Side-chain swaps in a minibinder against a DUF3052 family protein

The target was a DUF3052 family protein from Streptomyces.

Target sequence: MGYAETMRLRAGQAVREIGADDDTDDEIRDDVRRVTGRELLDDTSEEVADAVLWWWREGDGDLVSELTDEAGPLVEGGSIWVLTPRQGKPGHIPVLEMAELADDAGLRVRVATPLGSWTGHDLYRP

Starting binder sequence: SFSYETILEALRAALEEGDDEEVIRILERMKRKNFDFEYLYPAVKEVAEKNKNYDLLRKLEGVR

Every structure and every effect on binding described here came from computation, not experiment.

In the first trial, the binder carrying A13I+I26L was predicted to bind less well than its parent, the starting design. Binder A13, on helix 1, had rested against target A112, and I26, on helix 2, against target L96. The variant had no reliable pose. Isoleucine may have crowded position 13, but the two swaps could not be judged separately.

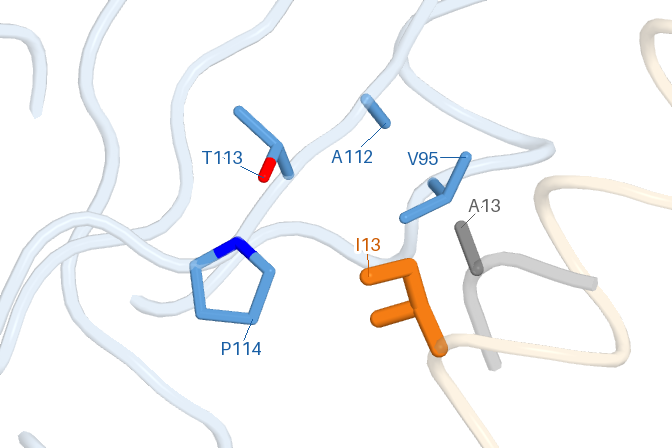
A13I near target V95, A112 and P114, with the old side chain gray, the new one orange and target residues blue. Only one of the repeated predictions is pictured each time, with dashes for its possible hydrogen bonds; only those that persist from model to model count as bonds in the text.

E16I made no real difference to predicted binding and was not kept. Isoleucine lay against target P114 as glutamate had, and binder A13 picked up target V95. The proline ring apparently accepted either side chain's carbons.

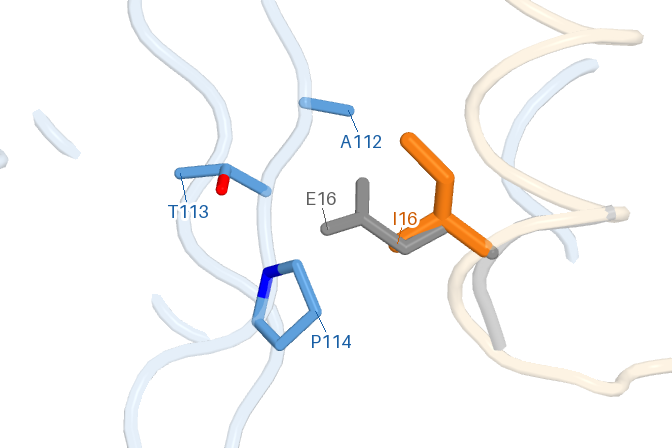
E16I beside target A112, T113 and P114.

The computed effect of A13G+E16Q was unfavorable. The parent's contacts with target A112 and P114 gave way to an uncertain placement. Glycine removes alanine's methyl and tends to loosen a helix, making it the likelier cause, though it was not tested alone.

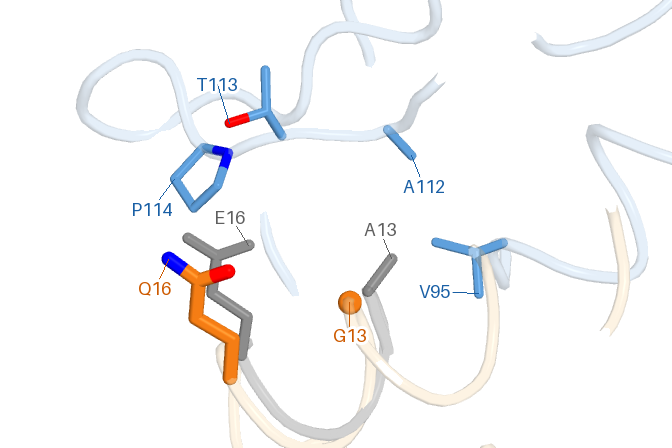
A13G+E16Q laid onto the parent's pose, near target V95, A112 and P114.

Against this target, A10L was predicted to be strongly favorable, and it became the parent. Alanine had reached only target L96, whereas leucine extended from helix 1 to V95, L96 and A99 on the target helix. Binder E22 also gained a hydrogen bond to the backbone of target V95. The larger side chain probably filled a hydrophobic space that alanine had left partly empty.

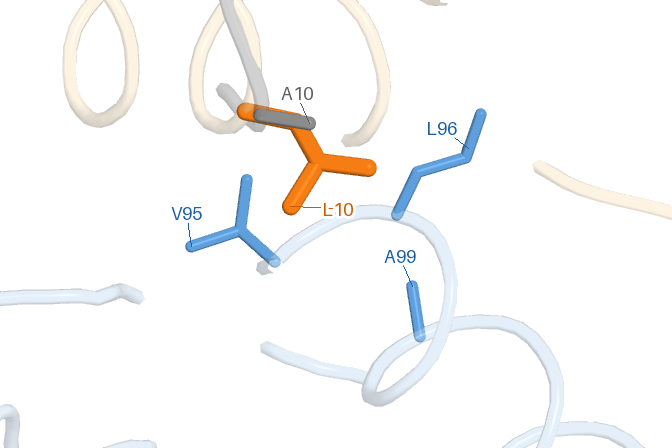
A10L beside target V95, L96 and A99.

When S3P+D20N was applied, predicted binding went up, and both swaps were carried forward. Serine in the binder's N-terminal loop had made no lasting contact, but proline packed against R108 on the target strand. Binder position 20 had no steady partner either way. Target L96 gained contact with binder R29 while losing F2 and I26. Proline may have stiffened the loop as well as adding surface, although a contribution from D20N could not be excluded.

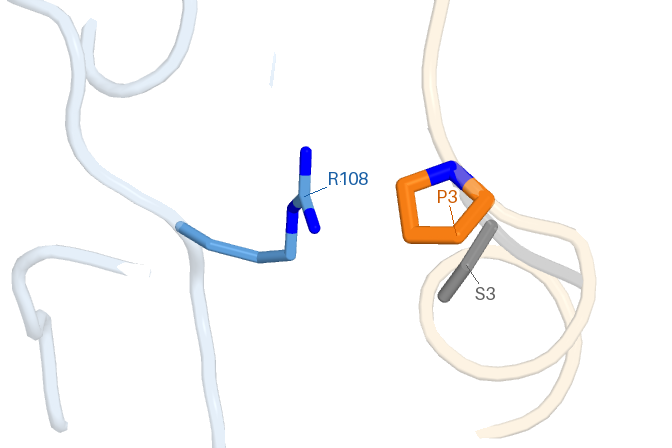
S3P beside target R108.

With F2L, the modelled complex seemed more tightly bound, and the swap was kept. Leucine covered the same target residues as phenylalanine: A99, E100 and D103. The backbone of binder S1 now hydrogen-bonded to target D103, and binder I26 returned to target L96. The smaller, more flexible side chain perhaps let the N-terminus settle closer.

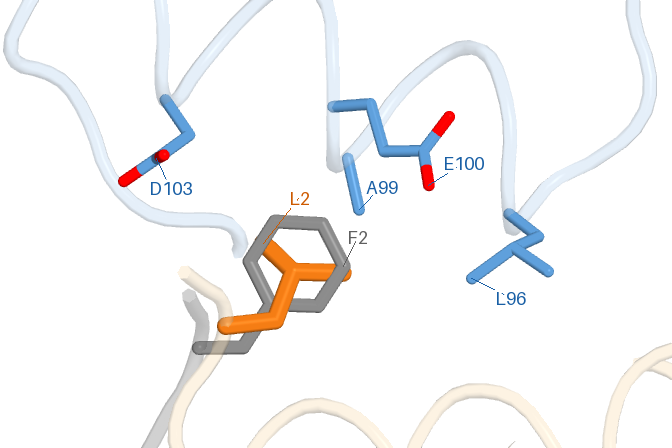
F2L among target L96, A99, E100 and D103.

The binder carrying R12A fell far short of the parent in predicted binding. Arginine had hydrogen-bonded to the backbone of target A112, while alanine made no stable contact. Binder E9 lost its own bond to that backbone too, suggesting that arginine both gripped the target strand and helped position the glutamate a helical turn away.

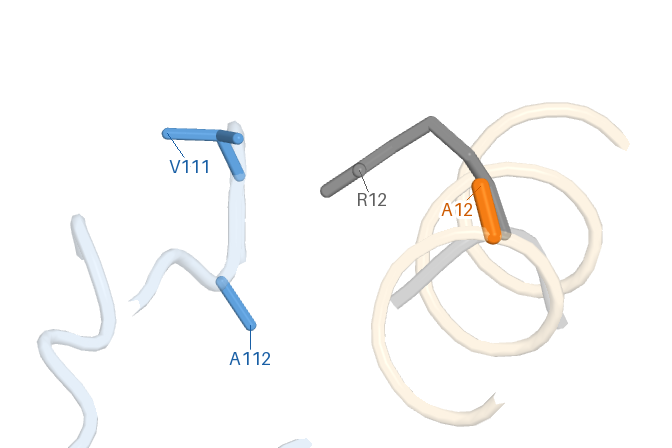
R12A near target V111 and A112.

In the next prediction, E22R+R29Q made binding much weaker. Binder E22 had lain against target P94 and V95 and hydrogen-bonded to the backbone of V95 and L96. Binder R29 had touched target L96 and formed a salt bridge with E100. The variant could not be placed with confidence. Exposed amides at the start of a helix suit a carboxylate, and arginine cannot accept their hydrogen bonds, so position 22 was a plausible cause, though the salt bridge was removed along with it.

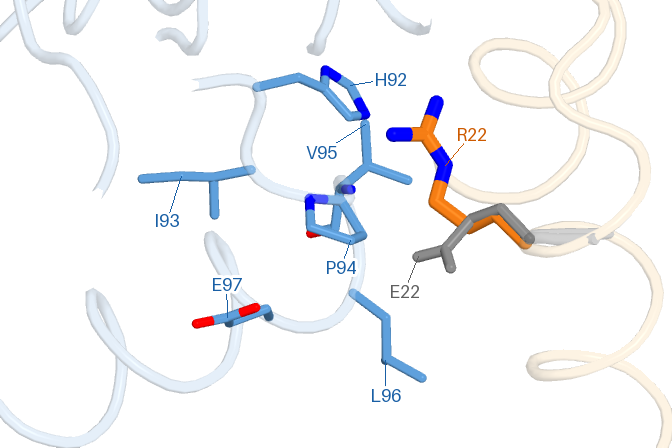
E22R laid onto the parent's pose, near target P94, V95 and L96.

The predicted effect of A14M was strongly unfavorable. Alanine had only grazed target V95, yet with methionine no convincing pose emerged. There was probably too little room here for a long side chain.

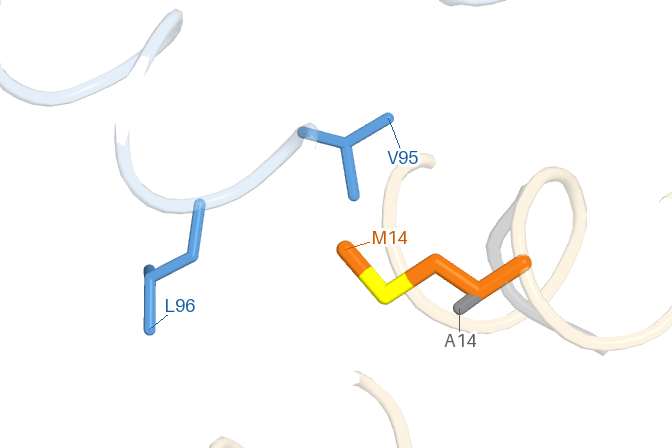
A14M laid onto the parent's pose, beside target V95 and L96.

For binding this target, E17P was computed to be unfavorable. Glutamate had leaned on target Q87 and hydrogen-bonded to its backbone and to T119. Proline kept none of this, and binder E16 lost target P114. Besides being short and nonpolar, proline may have distorted this end of helix 1.

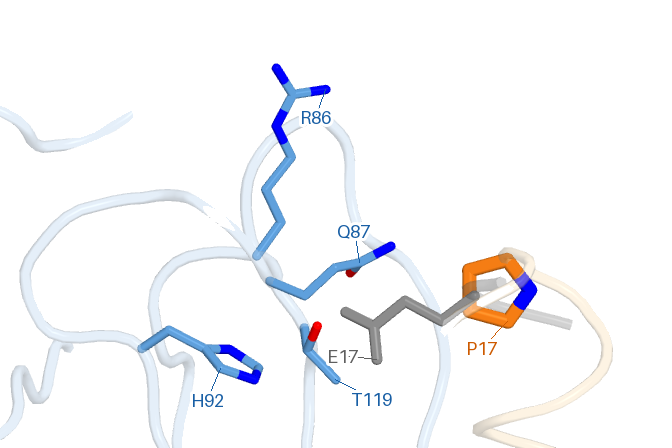
E17P near target R86, Q87 and T119.

When T6L+L10F was introduced, predicted binding dropped sharply. Binder T6 had only skimmed target A99, R108 and V109, while L10 had sat against target V95, L96 and A99. The variant's pose was unreliable. Enlarging two residues on the same helical face probably overfilled the interface, though either alone might have been responsible.

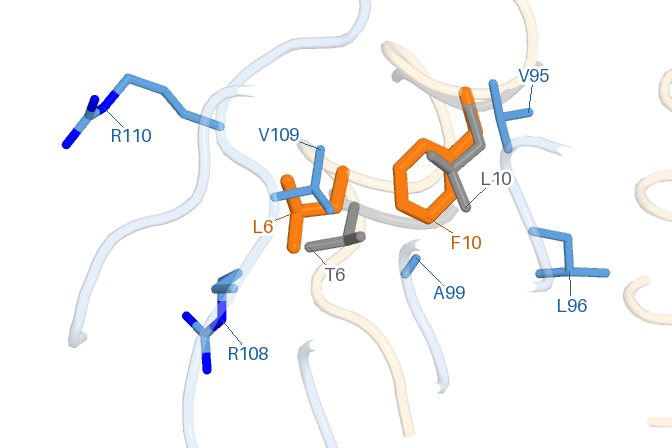
T6L+L10F laid onto the parent's pose, near target V95, L96, A99 and R108.

With R25F, the modelled complex seemed more loosely bound. Arginine on helix 2 had just brushed target P94, and phenylalanine instead packed against target L96. The contacts did not explain the loss.

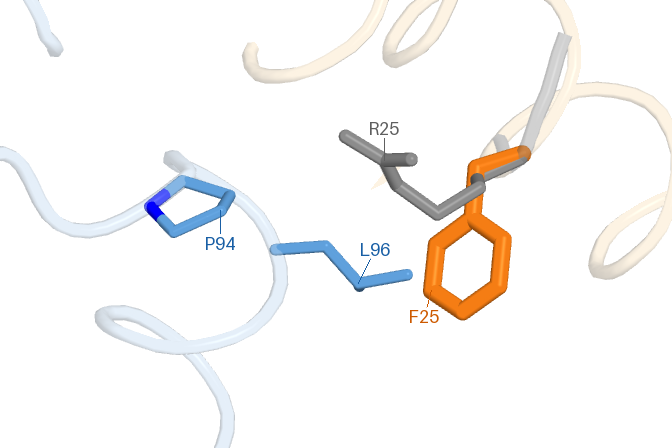
R25F beside target P94 and L96.

The binder carrying E16T+E17N was predicted to underperform the parent by a wide margin. Threonine scarcely reached target P114, where E16 had packed. Asparagine gave up E17's hydrogen bonds to target Q87 and T119, leaving only glancing contact with R86, P114 and T119. Both replacements were shorter and uncharged, so lost reach, or lost attraction to target R86, may have mattered.

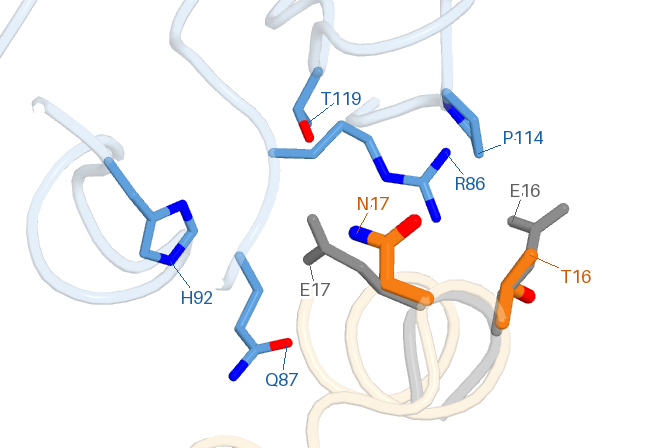
E16T+E17N near target R86, Q87, P114 and T119.

By prediction, R29Y made binding stronger, and it joined the parent. Tyrosine stayed on target L96 but gave up the salt bridge to E100. Also lost were the hydrogen bonds from binder S1 to target D103 and from binder E17 to target Q87, and the contact of binder E16 with target P114. These losses hardly explained an improvement, but the aromatic ring may have covered the target leucine better than arginine did.

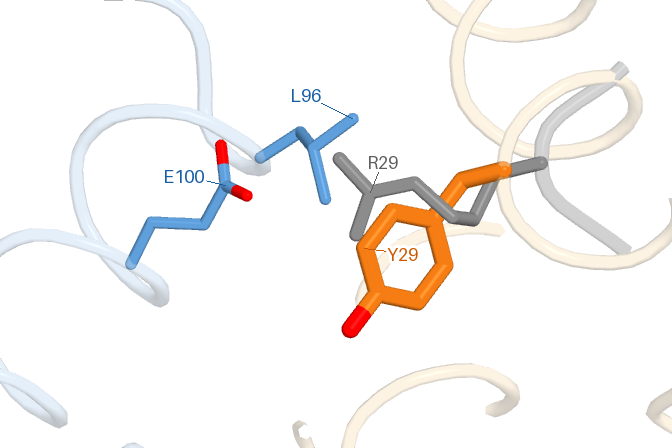
R29Y beside target L96 and E100.

The computed effect of L11V+F35I was favorable, and both swaps were kept. Neither binder position, one in helix 1 and one in a loop, had a lasting target contact before or after, and binder E17 stopped packing against target Q87. The interface offered no explanation, so any benefit may have come through the binder's own fold.

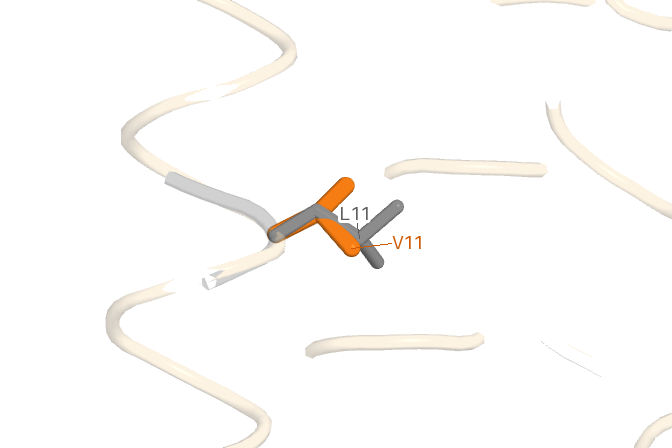
L11V, with no target residue close enough to be drawn.

Against the target, A13R+E22Q was predicted to be highly unfavorable. No dependable pose remained to preserve binder A13's contact with target A112 or binder E22's hold on target P94, V95 and L96. Arginine may have been too bulky, and neutral glutamine a poorer partner for backbone amides, but the trial did not separate the two.

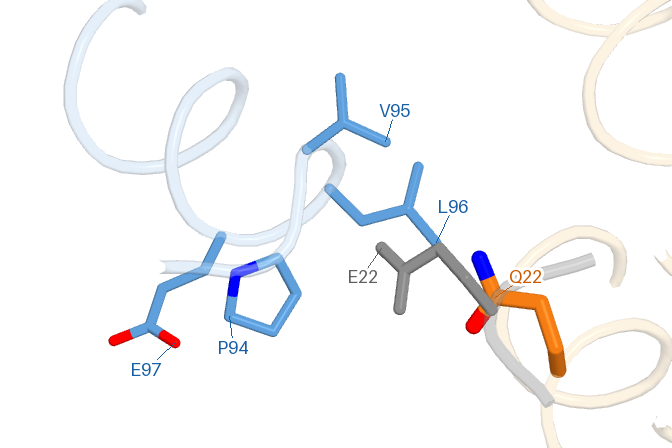
E22Q near target P94, V95 and L96.

When L2Y+E22D was applied, predicted binding fell steeply. Tyrosine kept target A99 and D103 but lost E100. Aspartate still touched target P94 and hydrogen-bonded to the backbone of V95 and L96, yet no longer packed against V95. Binder L10 and Y29 both came off target L96, although binder E17 regained target Q87 and T119. A shorter acid, a larger residue at position 2, or both may have shifted the binder off the hydrophobic patch.

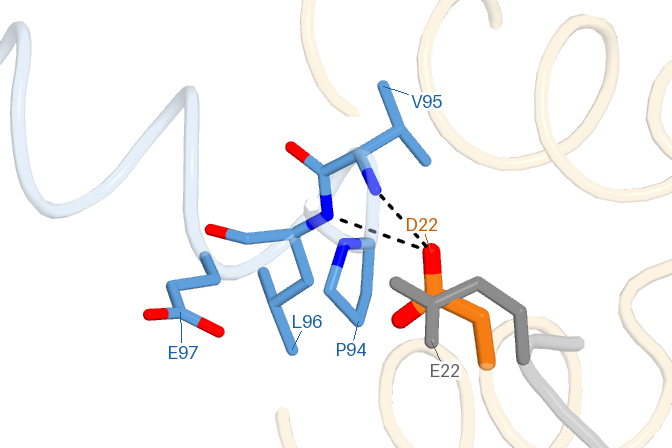
E22D beside target P94, V95 and L96.

With E16L+E22D, the modelled complex seemed more loosely bound. Leucine lay against target P114, as glutamate had in this comparison. Aspartate retained target P94 and the backbone bond to V95, but lost the V95 packing and the bond to L96. Binder I26 also left target L96. This again suggested that aspartate was too short, though E22D was never tried alone.

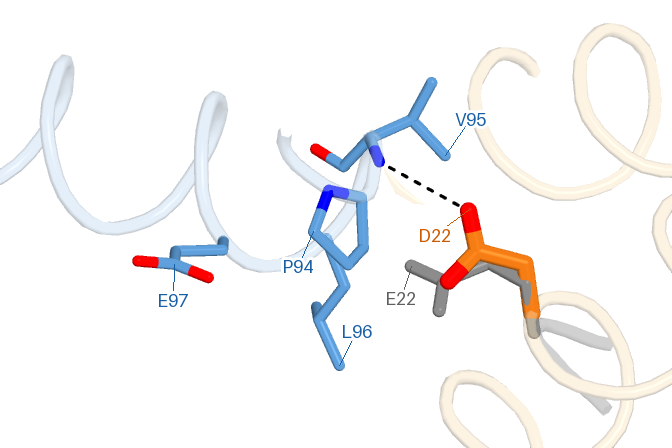
E22D with target P94, V95, L96 and E97.

The best design overall was therefore the parent carrying F2L+S3P+A10L+L11V+D20N+R29Y+F35I. It was predicted to bind far better than the starting design, with a confidently modelled interface.

Final binder sequence: SLPYETILELVRAALEEGDNEEVIRILEYMKRKNIDFEYLYPAVKEVAEKNKNYDLLRKLEGVR

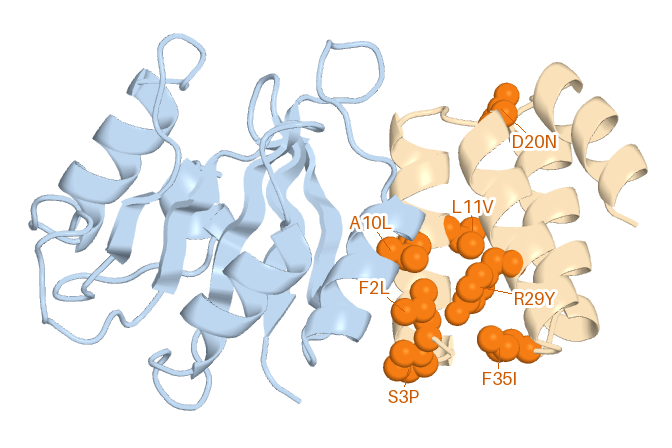
The whole final complex, with the target pale blue, the binder pale orange and side chains that differ from the start as orange spheres.

The predictions favored a binder that covered target V95, L96 and A99 with well-fitted hydrophobic side chains. Leucine at binder position 10 gave the largest single gain, with I26 and Y29 also on target L96. At the N-terminus, leucine at binder position 2 beat phenylalanine, and P3 lay against target R108.

Around that patch, they favored long polar side chains: binder E22 for the backbone at the start of the target helix, R12 with E9 for the backbone of target A112, and E17, which ended in a salt bridge with target R86. Binder position 16 accepted glutamate or isoleucine against target P114, while positions 13 and 14 did best as alanine.

The predictions argued against removing binder R12, and against methionine at 14, proline at 17 or phenylalanine at 25. On the less direct evidence of paired swaps, they also disfavored replacing A13 or E22, enlarging positions 6 and 10 together, and shortening 16 and 17 together.